The target is the glutaconyl-CoA decarboxylase gamma subunit from the FCB group of bacteria.

Target sequence: MSIDRLFIDSTEYETEVPRNSIRPYTGLPDGRDVKAFIPGTVVEIRIREGDRVASGQVLLLLDAMKMYNEVCSSVDGRVSQLLVSVGDRVEKNQILVRIDT

Starting nanobody, with both chains numbered sequentially: QVQLQESGGGLVQAGGSLRLSCAASGHTLSNYRVGWFRQAPGKEREFVGAIIFKVGRTSYADSVKDRFTISRDNAKNTVYLEMNNLKPEDTAVYYCAASDFLYLGATGPYDYDYWGQGTQVTVSS

Predicted complex (target, then binder):
């Protein structure tokens, strides 16, 4: 009961780690958390903390499956956290960049 | 602070090859992007190419693509510029430069913080 039904979090997006709250499903991913779609190595970072970014802007590159994969922002905003460095191995769904909107 | 020193410049015939070195001291280049620039007499300093030292990812200006190659040697803390099929218009002073901003699209001289003193390359016809 209490684990199942807690009050609604103001965050709109969901595909997530376990939660202790229930929230409306919006059908949109949380674009503020920029995640790796695939395991890979960070080979270029095109932004610094504090930079303004636009939706669709390439933030960094991953080397995965013998190709460079562009990691983009889904939102307009400002880079609040850069959580990786060039040379880092990252895993699927690892948060790489946080964007403040 | 990283200090950079170019070497390997000289006189070479058109069609020839030359390899420049950019040796770093005071700091490892492992967290740096190293760029090559050149400046011909009476012209502005021109981007040639760059390498992200740790991962070896490179980019090049269109004017030198397919003729020039940038590589590095981790043990010697050194970046190389291999220049092939040289032309008289490649005549310039060549500079290496370093930045801790690891974006290859940052190609302006003001995107780099540390500079070598340059080495002359002269290509005769």
């Amino acid at each position: 009961m209490s684990i199942d039904r807690l009050f609604i979090d103001s965050t709109e997006y969901e595909t997530e780690v376990p939660r202790n709250s229930i929230r409306p499903y919006t059908g949109l991913p949380d674009g503020r958390d920029v995640k790796a779609f695939i395991p890979g190595t960070v080979v270029e970072i095109r932004i610094r903390e504090g930079d303004r970014v636009a939706s669709g802007q390439v933030l960094l590159l991953l080397d995965a499956m013998k190709m460079y994969n562009e990691v983009c922002s889904s939102v307009d905003g400002r880079v609040s956290q850069l959580l990786v460095s060039v040379g880092d191995r990252v895993e699927k769904n690892q948060i790489l960049v946080r964007i403040d909107t | 602070q990283v200090q950079l020193q170019e070497s390997g410049g000289g006189l070479v015939q058109a069609g020839g090859s030359l390899r420049l070195s950019c040796a770093a001291s005071g700091h490892t280049l492992s967290n740096y992007r190293v760029g090559w620039f050149r400046q011909a007499p009476g012209k502005e300093r021109e981007f040639v190419g760059a390498i992200i030292f740790k991962v070896g990812r490179t980019s090049y200006a269109d004017s030198v693509k397919d003729r020039f190659t940038i590589s590095r040697d981790n043990a010697k803390n050194t970046v190389y510029l291999e220049m092939n099929n040289l032309k008289p218009e490649d005549t310039a002073v060549y500079y290496c430069a370093a930045s801790d901003f690891l974006y290859l699209g940052a190609t302006g001289p003001y995107d780099y913080d540390y500079w070598g003193q340059g080495t002359q390359v002269t290509v005769s016809s």

All structures and binding changes are computed rather than measured, and reflect how a structure prediction model rates each mutant's interface.

## Position 33

What does R33K, which exchanges one positive side chain for another in the nanobody's CDR1, do to binding?

Computed binding goes up. Neither the arginine nor the lysine makes a lasting contact with the target, so the contacts do not explain the gain. R33K is kept, and this mutant becomes the baseline, the design on which further mutations are made and judged.

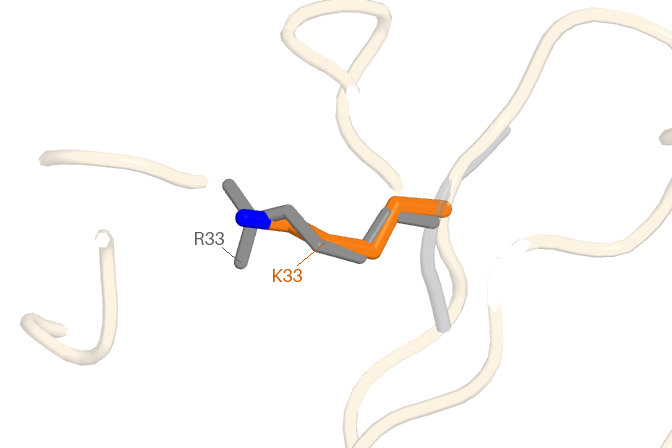
R33K is shown with the old side chain gray and the new one orange; target residues, blue in close-ups, are too distant to appear here. Dashes in these pictures mark polar contacts in a single prediction; the text follows the consensus of the predictions, so the two can differ.

## Positions 54 and 104

How does the nanobody respond to K54V/L104A, which shortens side chains in CDR2 and CDR3?

It is predicted to bind far more weakly. In the baseline, Lys54 rests against target Gly87, while Leu104 lies against target Glu44 and hydrogen-bonds to it through the backbone. The mutant cannot be placed reliably on the target. Lost packing is a plausible cause, though either mutation could be responsible, and both are dropped.

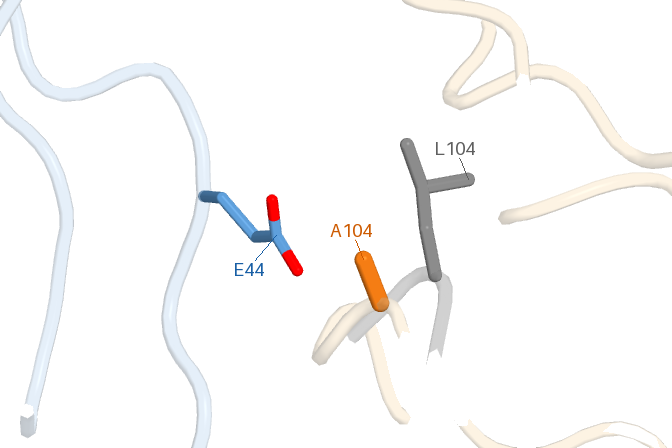
L104A is shown beside target Glu44, with the mutant laid onto the baseline pose.

## Positions 57 and 103

What comes of R57L/Y103N, which removes a charge from CDR2 and an aromatic ring from CDR3?

This mutant is a better predicted binder. Arg57 forms a salt bridge with target Glu44, but also sits near the like charge of target Arg46. Leu57 gives up both interactions and still packs against target Val43 and Tyr68. Asn103 touches Arg46 as the tyrosine does, and adds hydrogen bonds to the target backbone at Ile45 and Arg46.

Relief of repulsion, the new hydrogen bonds or both may account for the gain. Both mutations join R33K in the baseline.

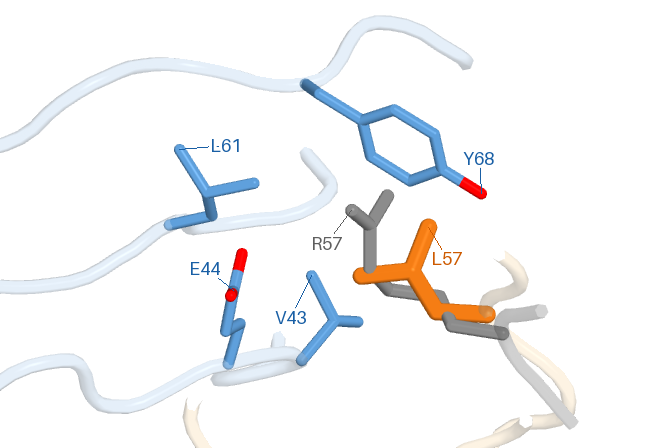
R57L is shown with target Val43, Glu44, Leu61 and Tyr68.

## Positions 101 and 103

How does F101G/N103E, a pair of mutations within CDR3, compare with the baseline?

It is far inferior by the score. The baseline's Phe101 spreads over the target loop of Arg46, Ile47 and Arg48, with Asn103 bonded to the backbone nearby. Glycine removes the ring and may loosen CDR3, while glutamate lacks asparagine's side-chain hydrogen-bond donor. No dependable complex emerges to help separate these effects, and the baseline stands.

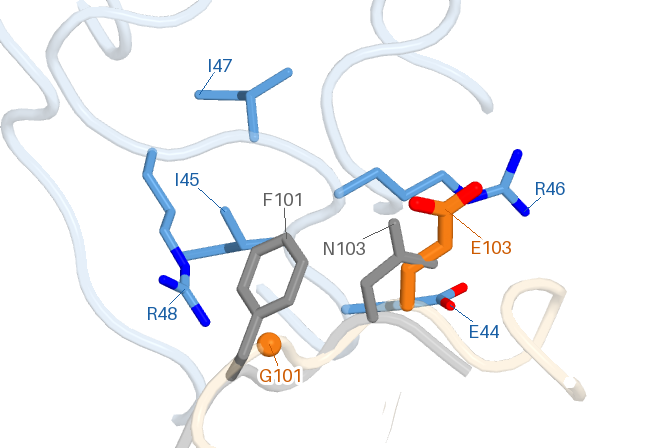
F101G/N103E is shown along the target stretch from Glu44 to Arg48.

## Position 55

What happens when V55D puts an acid into CDR2?

Computed binding goes down sharply. The nanobody's Val55 nestles against target Val43 and Val86, and with aspartate there the model finds no convincing arrangement of the pair. A carboxylate pressed against valines would lose water without gaining a polar partner, which probably explains the result. Val55 stays.

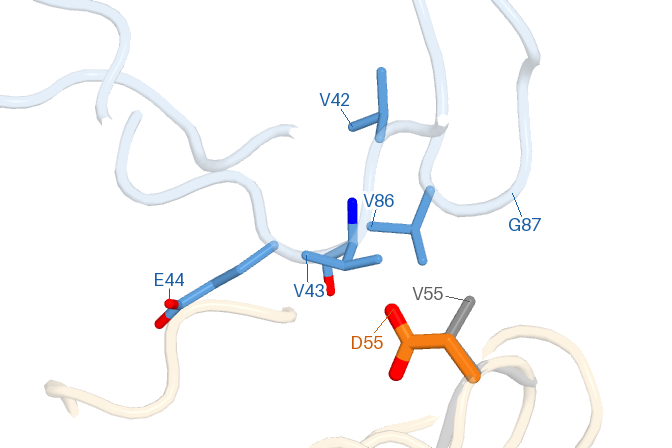
V55D is overlaid on the baseline pose near target Val42, Val43, Glu44, Val86 and Gly87.

## Positions 52 and 103

What is the effect of I52L/N103Y, which moves a side-chain branch in CDR2 and returns tyrosine to CDR3?

The mutant is a poorer predicted binder. Leu52 touches target Glu44, as isoleucine does. Tyr103 lies against target Glu44 and Arg46 but lacks the hydrogen bonds of Asn103, and the backbone bond to target Ile45 passes to the nanobody's Leu102.

Elsewhere, Lys54 gains contact with target Gly87, while Leu57 loses its packing against target Val43 and Leu104 its packing against Glu44. This suggests a shifted fit, which cannot be assigned to either mutation alone. Neither is kept.

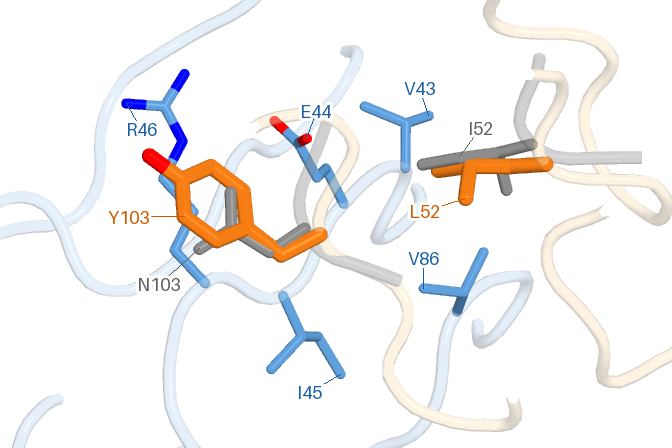
I52L/N103Y is shown with target Val43 through Arg46, and Val86.

## Position 112

Does Y112F, which removes a hydroxyl from CDR3, change anything?

Computed binding is essentially unchanged. Neither ring has a steady hold on the target, so the hydroxyl appears dispensable. The nanobody's Leu102 picks up a backbone hydrogen bond with target Ile45, to no evident net benefit. The baseline retains Tyr112.

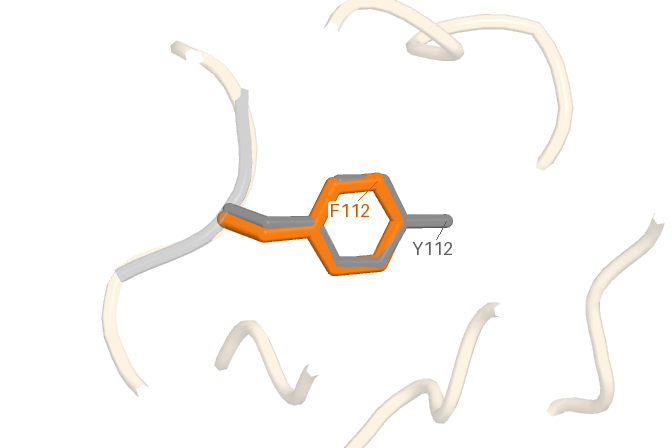
Y112F is shown with no target residue near enough to draw.

## Positions 55 and 102

How does V55D/L102I fare, pairing the CDR2 aspartate with an isomer of leucine in CDR3?

The calculation strongly disfavors it. Val55 and Leu102 both lean on target Val86 in the baseline, and the mutant has no trustworthy bound structure. V55D causes a large drop by itself, so this result says little about isoleucine at 102. Both mutations are discarded.

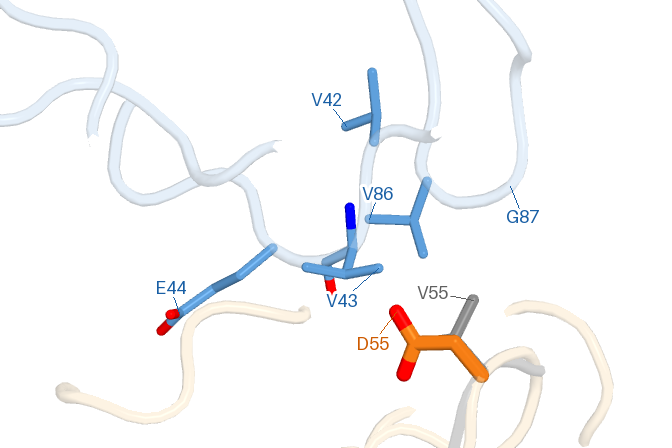
V55D from this double mutant is laid onto the baseline pose beside target Val43, Val86 and their neighbors.

## Positions 52 and 102

What follows from I52F/L102G, which adds bulk to CDR2 and takes it from CDR3?

Much weaker binding is predicted. In the baseline, Ile52 meets target Glu44 and Leu102 meets target Val86, whereas the mutant's placement is uncertain. Phenylalanine may crowd the first site, and glycine may leave a gap at the second, but the pair does not distinguish these possibilities. The baseline is unchanged.

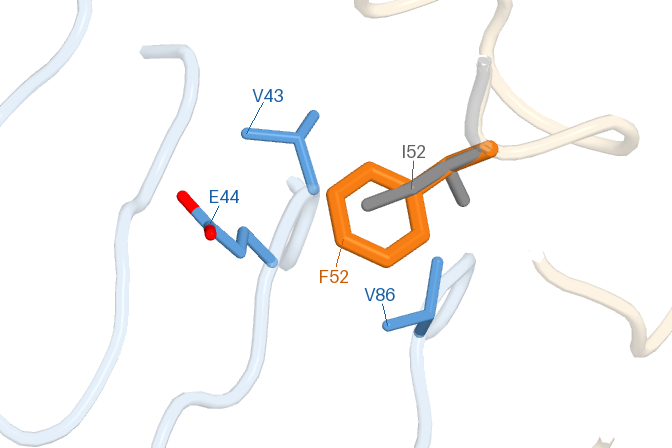
I52F is superimposed on the baseline pose with target Val43, Glu44 and Val86.

## Positions 54 and 102

What does trimming both CDR2 and CDR3 with K54G/L102V do?

The result is a far poorer predicted binder. In the baseline, Lys54 only grazes target Val86 and Gly87, while Leu102 packs against that valine. The shorter Val102 may fail to reach it, and Gly54 may make CDR2 too flexible. The model cannot settle on a complex, so both ideas remain inferences. Neither mutation is carried forward.

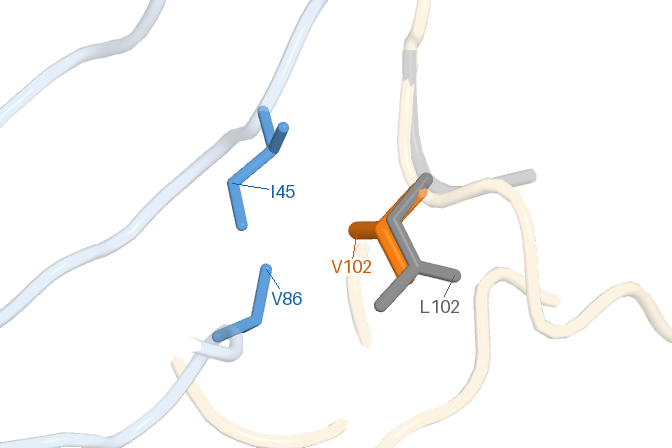
L102V is shown next to target Ile45 and Val86.

## Positions 52 and 103 again

How about I52V/N103D, with a smaller side chain in CDR2 and an acid replacing an amide in CDR3?

Computed binding falls steeply, and no reliable binding geometry is found. Valine offers less surface than Ile52 for packing against target Glu44. Aspartate has the shape of Asn103, but its side chain cannot donate a hydrogen bond to the backbone of target Arg46. Either difference could matter, and the pair is set aside.

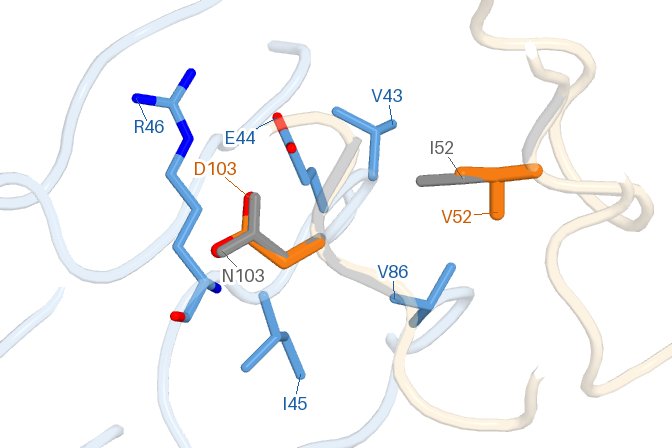
I52V/N103D is laid onto the baseline pose with target Val43 through Arg46, and Val86.

## Position 52

What does a positive charge in CDR2, introduced by I52K, bring?

This mutant is far inferior by the score. Since Ile52 touches target Glu44, lysine might seem to offer a salt bridge, yet the model gives no credible complex. The position probably needs a compact nonpolar shape, and being near an acid does not ensure that a lysine can pair with it. Ile52 remains.

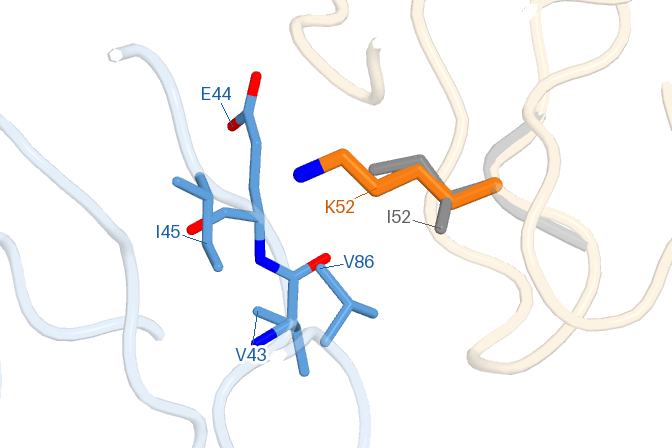
I52K is overlaid on the baseline pose among target Val43, Glu44, Ile45 and Val86.

## Positions 103 and 110

What happens with N103Y/Y110S, which adds one tyrosine to CDR3 and removes another?

The nanobody is predicted to bind more tightly. Tyr103 keeps the packing against target Arg46 but gives up the hydrogen bonds of Asn103. Leu102 takes over the backbone bond to target Ile45, and Leu104 stops packing against target Glu44. Position 110 has no stable target contact before or after.

These contacts do not readily explain the gain. N103Y also appears in the disfavored I52L/N103Y, so the accompanying mutation matters, but no mutant tests Y110S alone. Both mutations are kept, making the baseline R33K/R57L/Y110S, with the original tyrosine back at 103.

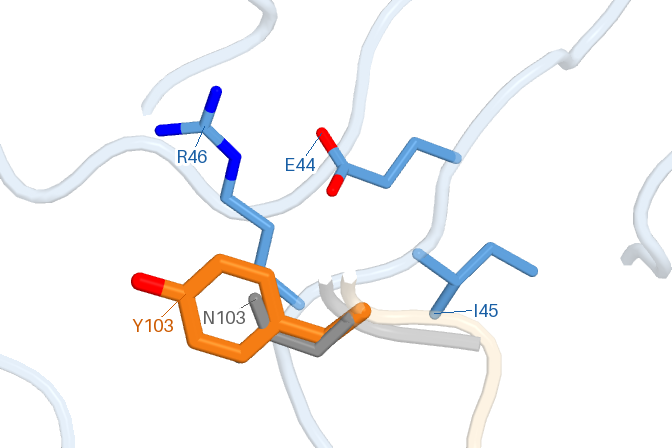
N103Y is shown with target Glu44, Ile45 and Arg46.

## Position 55 again

How does CDR2 take a lysine in place of valine, in V55K?

The mutation is heavily disfavored by the calculation. It replaces the side chain that sits against target Val43 and Val86, and the nanobody no longer docks in a well-defined way. Both aspartate and lysine do poorly here, which points to a need for nonpolar contact that neither charge can meet. The baseline keeps Val55.

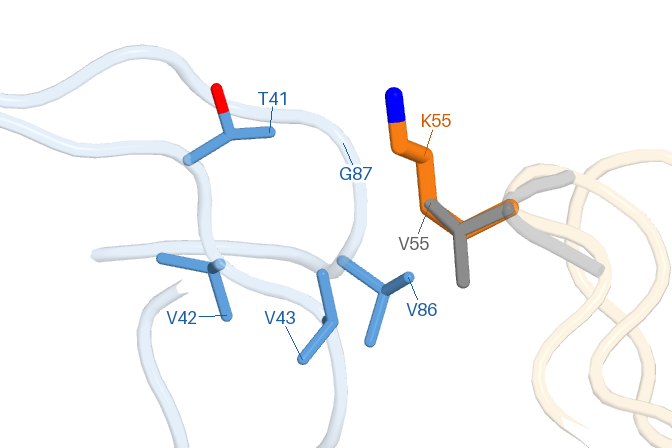
V55K is shown with target Thr41, Val42, Val43, Val86 and Gly87.

## Positions 102 and 104

What is the outcome of L102G/L104M, which replaces both CDR3 leucines?

Computed binding goes down by a wide margin. Leu102 packs against target Val86 and pairs its backbone with target Ile45, whereas Gly102 merely brushes this region. Met104 touches target Glu44 but lacks the backbone hydrogen bond of Leu104. In CDR2, Leu57 loses target Val43 and Lys54 gains target Gly87.

Backbone bonds vanish although only side chains are changed, suggesting that one or both leucines hold the loop in position. Both leucines are retained.

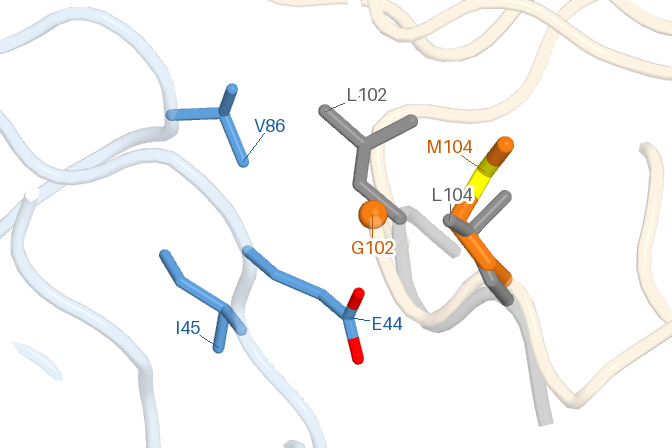
L102G/L104M is shown beside target Glu44, Ile45 and Val86.

## Positions 57 and 108

Where does L57R/G108S, with arginine back in CDR2 and a new serine in CDR3, leave the design?

It is predicted to bind more weakly. Like Leu57, Arg57 packs against target Val43 and Tyr68, and it trades packing against target Glu44 for a salt bridge. Position 108 makes no persistent target contact with either residue.

Together with R57L/Y103N, this hints that leucine suits position 57 better despite the salt bridge. Each comparison includes a second mutation, however, and G108S could alter the loop's shape. The baseline stays as it is.

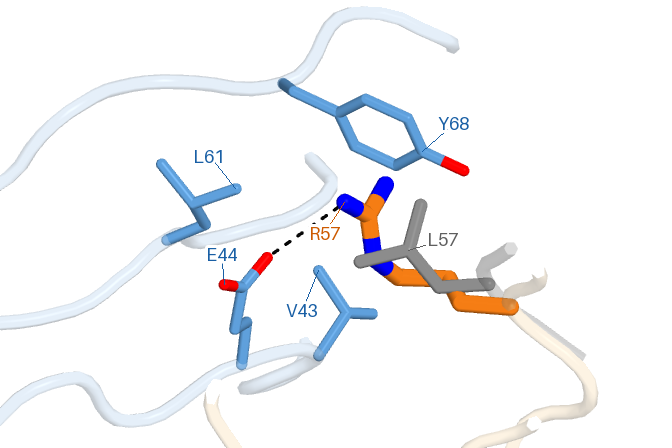
L57R is shown with target Val43, Glu44, Leu61 and Tyr68.

## Position 104

What does L104E, an acid in place of a CDR3 leucine, do?

It makes a much poorer predicted binder. The backbone of Leu104 hydrogen-bonds to target Glu44, so a glutamate here would probably bring two negative charges together. Repulsion is a reasonable explanation, although the mutant's complex is too uncertain to show it. Leu104 stays.

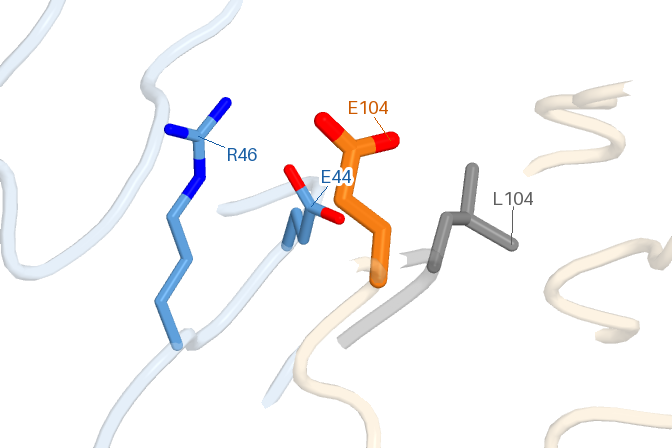
L104E is laid onto the baseline pose near target Glu44 and Arg46.

## Position 101

How does F101M fare, swapping a CDR3 ring for a flexible nonpolar chain?

By the score, it is far inferior. Phe101 covers target Arg46, Ile47 and Arg48, while Met101 reaches only Arg48. The nanobody gains a salt bridge from Asp100 to target Arg48 and a contact from Lys54 to target Gly87, but these do not make up the loss. The broad, flat ring seems to matter beyond its nonpolar character, and Phe101 is kept.

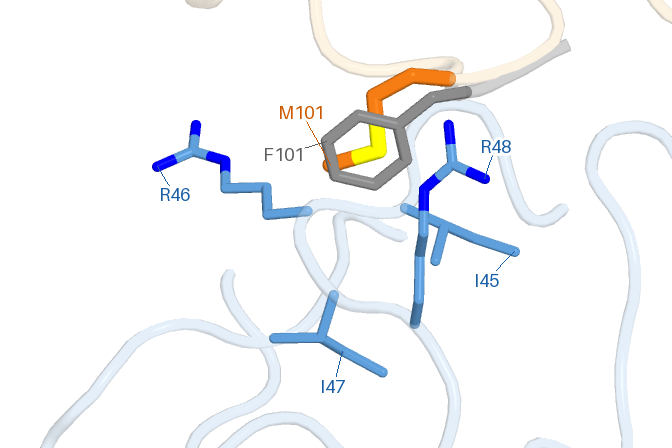
F101M is shown against target Ile45, Arg46, Ile47 and Arg48.

## The resulting design

The best design overall is R33K/R57L/Y110S, a far better predicted binder than the starting nanobody, and its interface is modelled with confidence.

Final sequence: QVQLQESGGGLVQAGGSLRLSCAASGHTLSNYKVGWFRQAPGKEREFVGAIIFKVGLTSYADSVKDRFTISRDNAKNTVYLEMNNLKPEDTAVYYCAASDFLYLGATGPSDYDYWGQGTQVTVSS

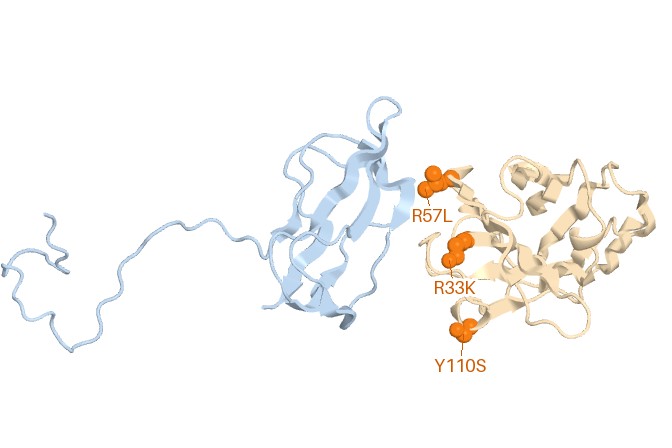
The whole final complex is shown with the target pale blue, the nanobody pale orange and the side chains that differ from the start as orange spheres.

## What this target wants

The predictions favor nonpolar and aromatic side chains along target Val43 to Arg48 and around target Val86, even though this surface carries several charges. In the nanobody's CDR2, that means Ile52 against target Glu44, Val55 against target Val43 and Val86, and probably Leu57 against target Val43, Glu44 and Tyr68.

In CDR3, they favor the ring of Phe101 across the target's Arg46 to Arg48 loop, and leucines at 102 and 104, whose backbones bond to target Ile45 and Glu44 respectively. Position 103 accepts tyrosine or asparagine beside target Arg46, depending on context. Lys33 and Ser110 belong to the favored design without steadily touching the target.

The calculations argue most clearly against either charge at nanobody position 55, lysine at 52, glutamate at 104 and loss of the ring at 101. Shrinking Leu102 or placing an acid at 103 also looks unfavorable, although that evidence comes only from double mutants.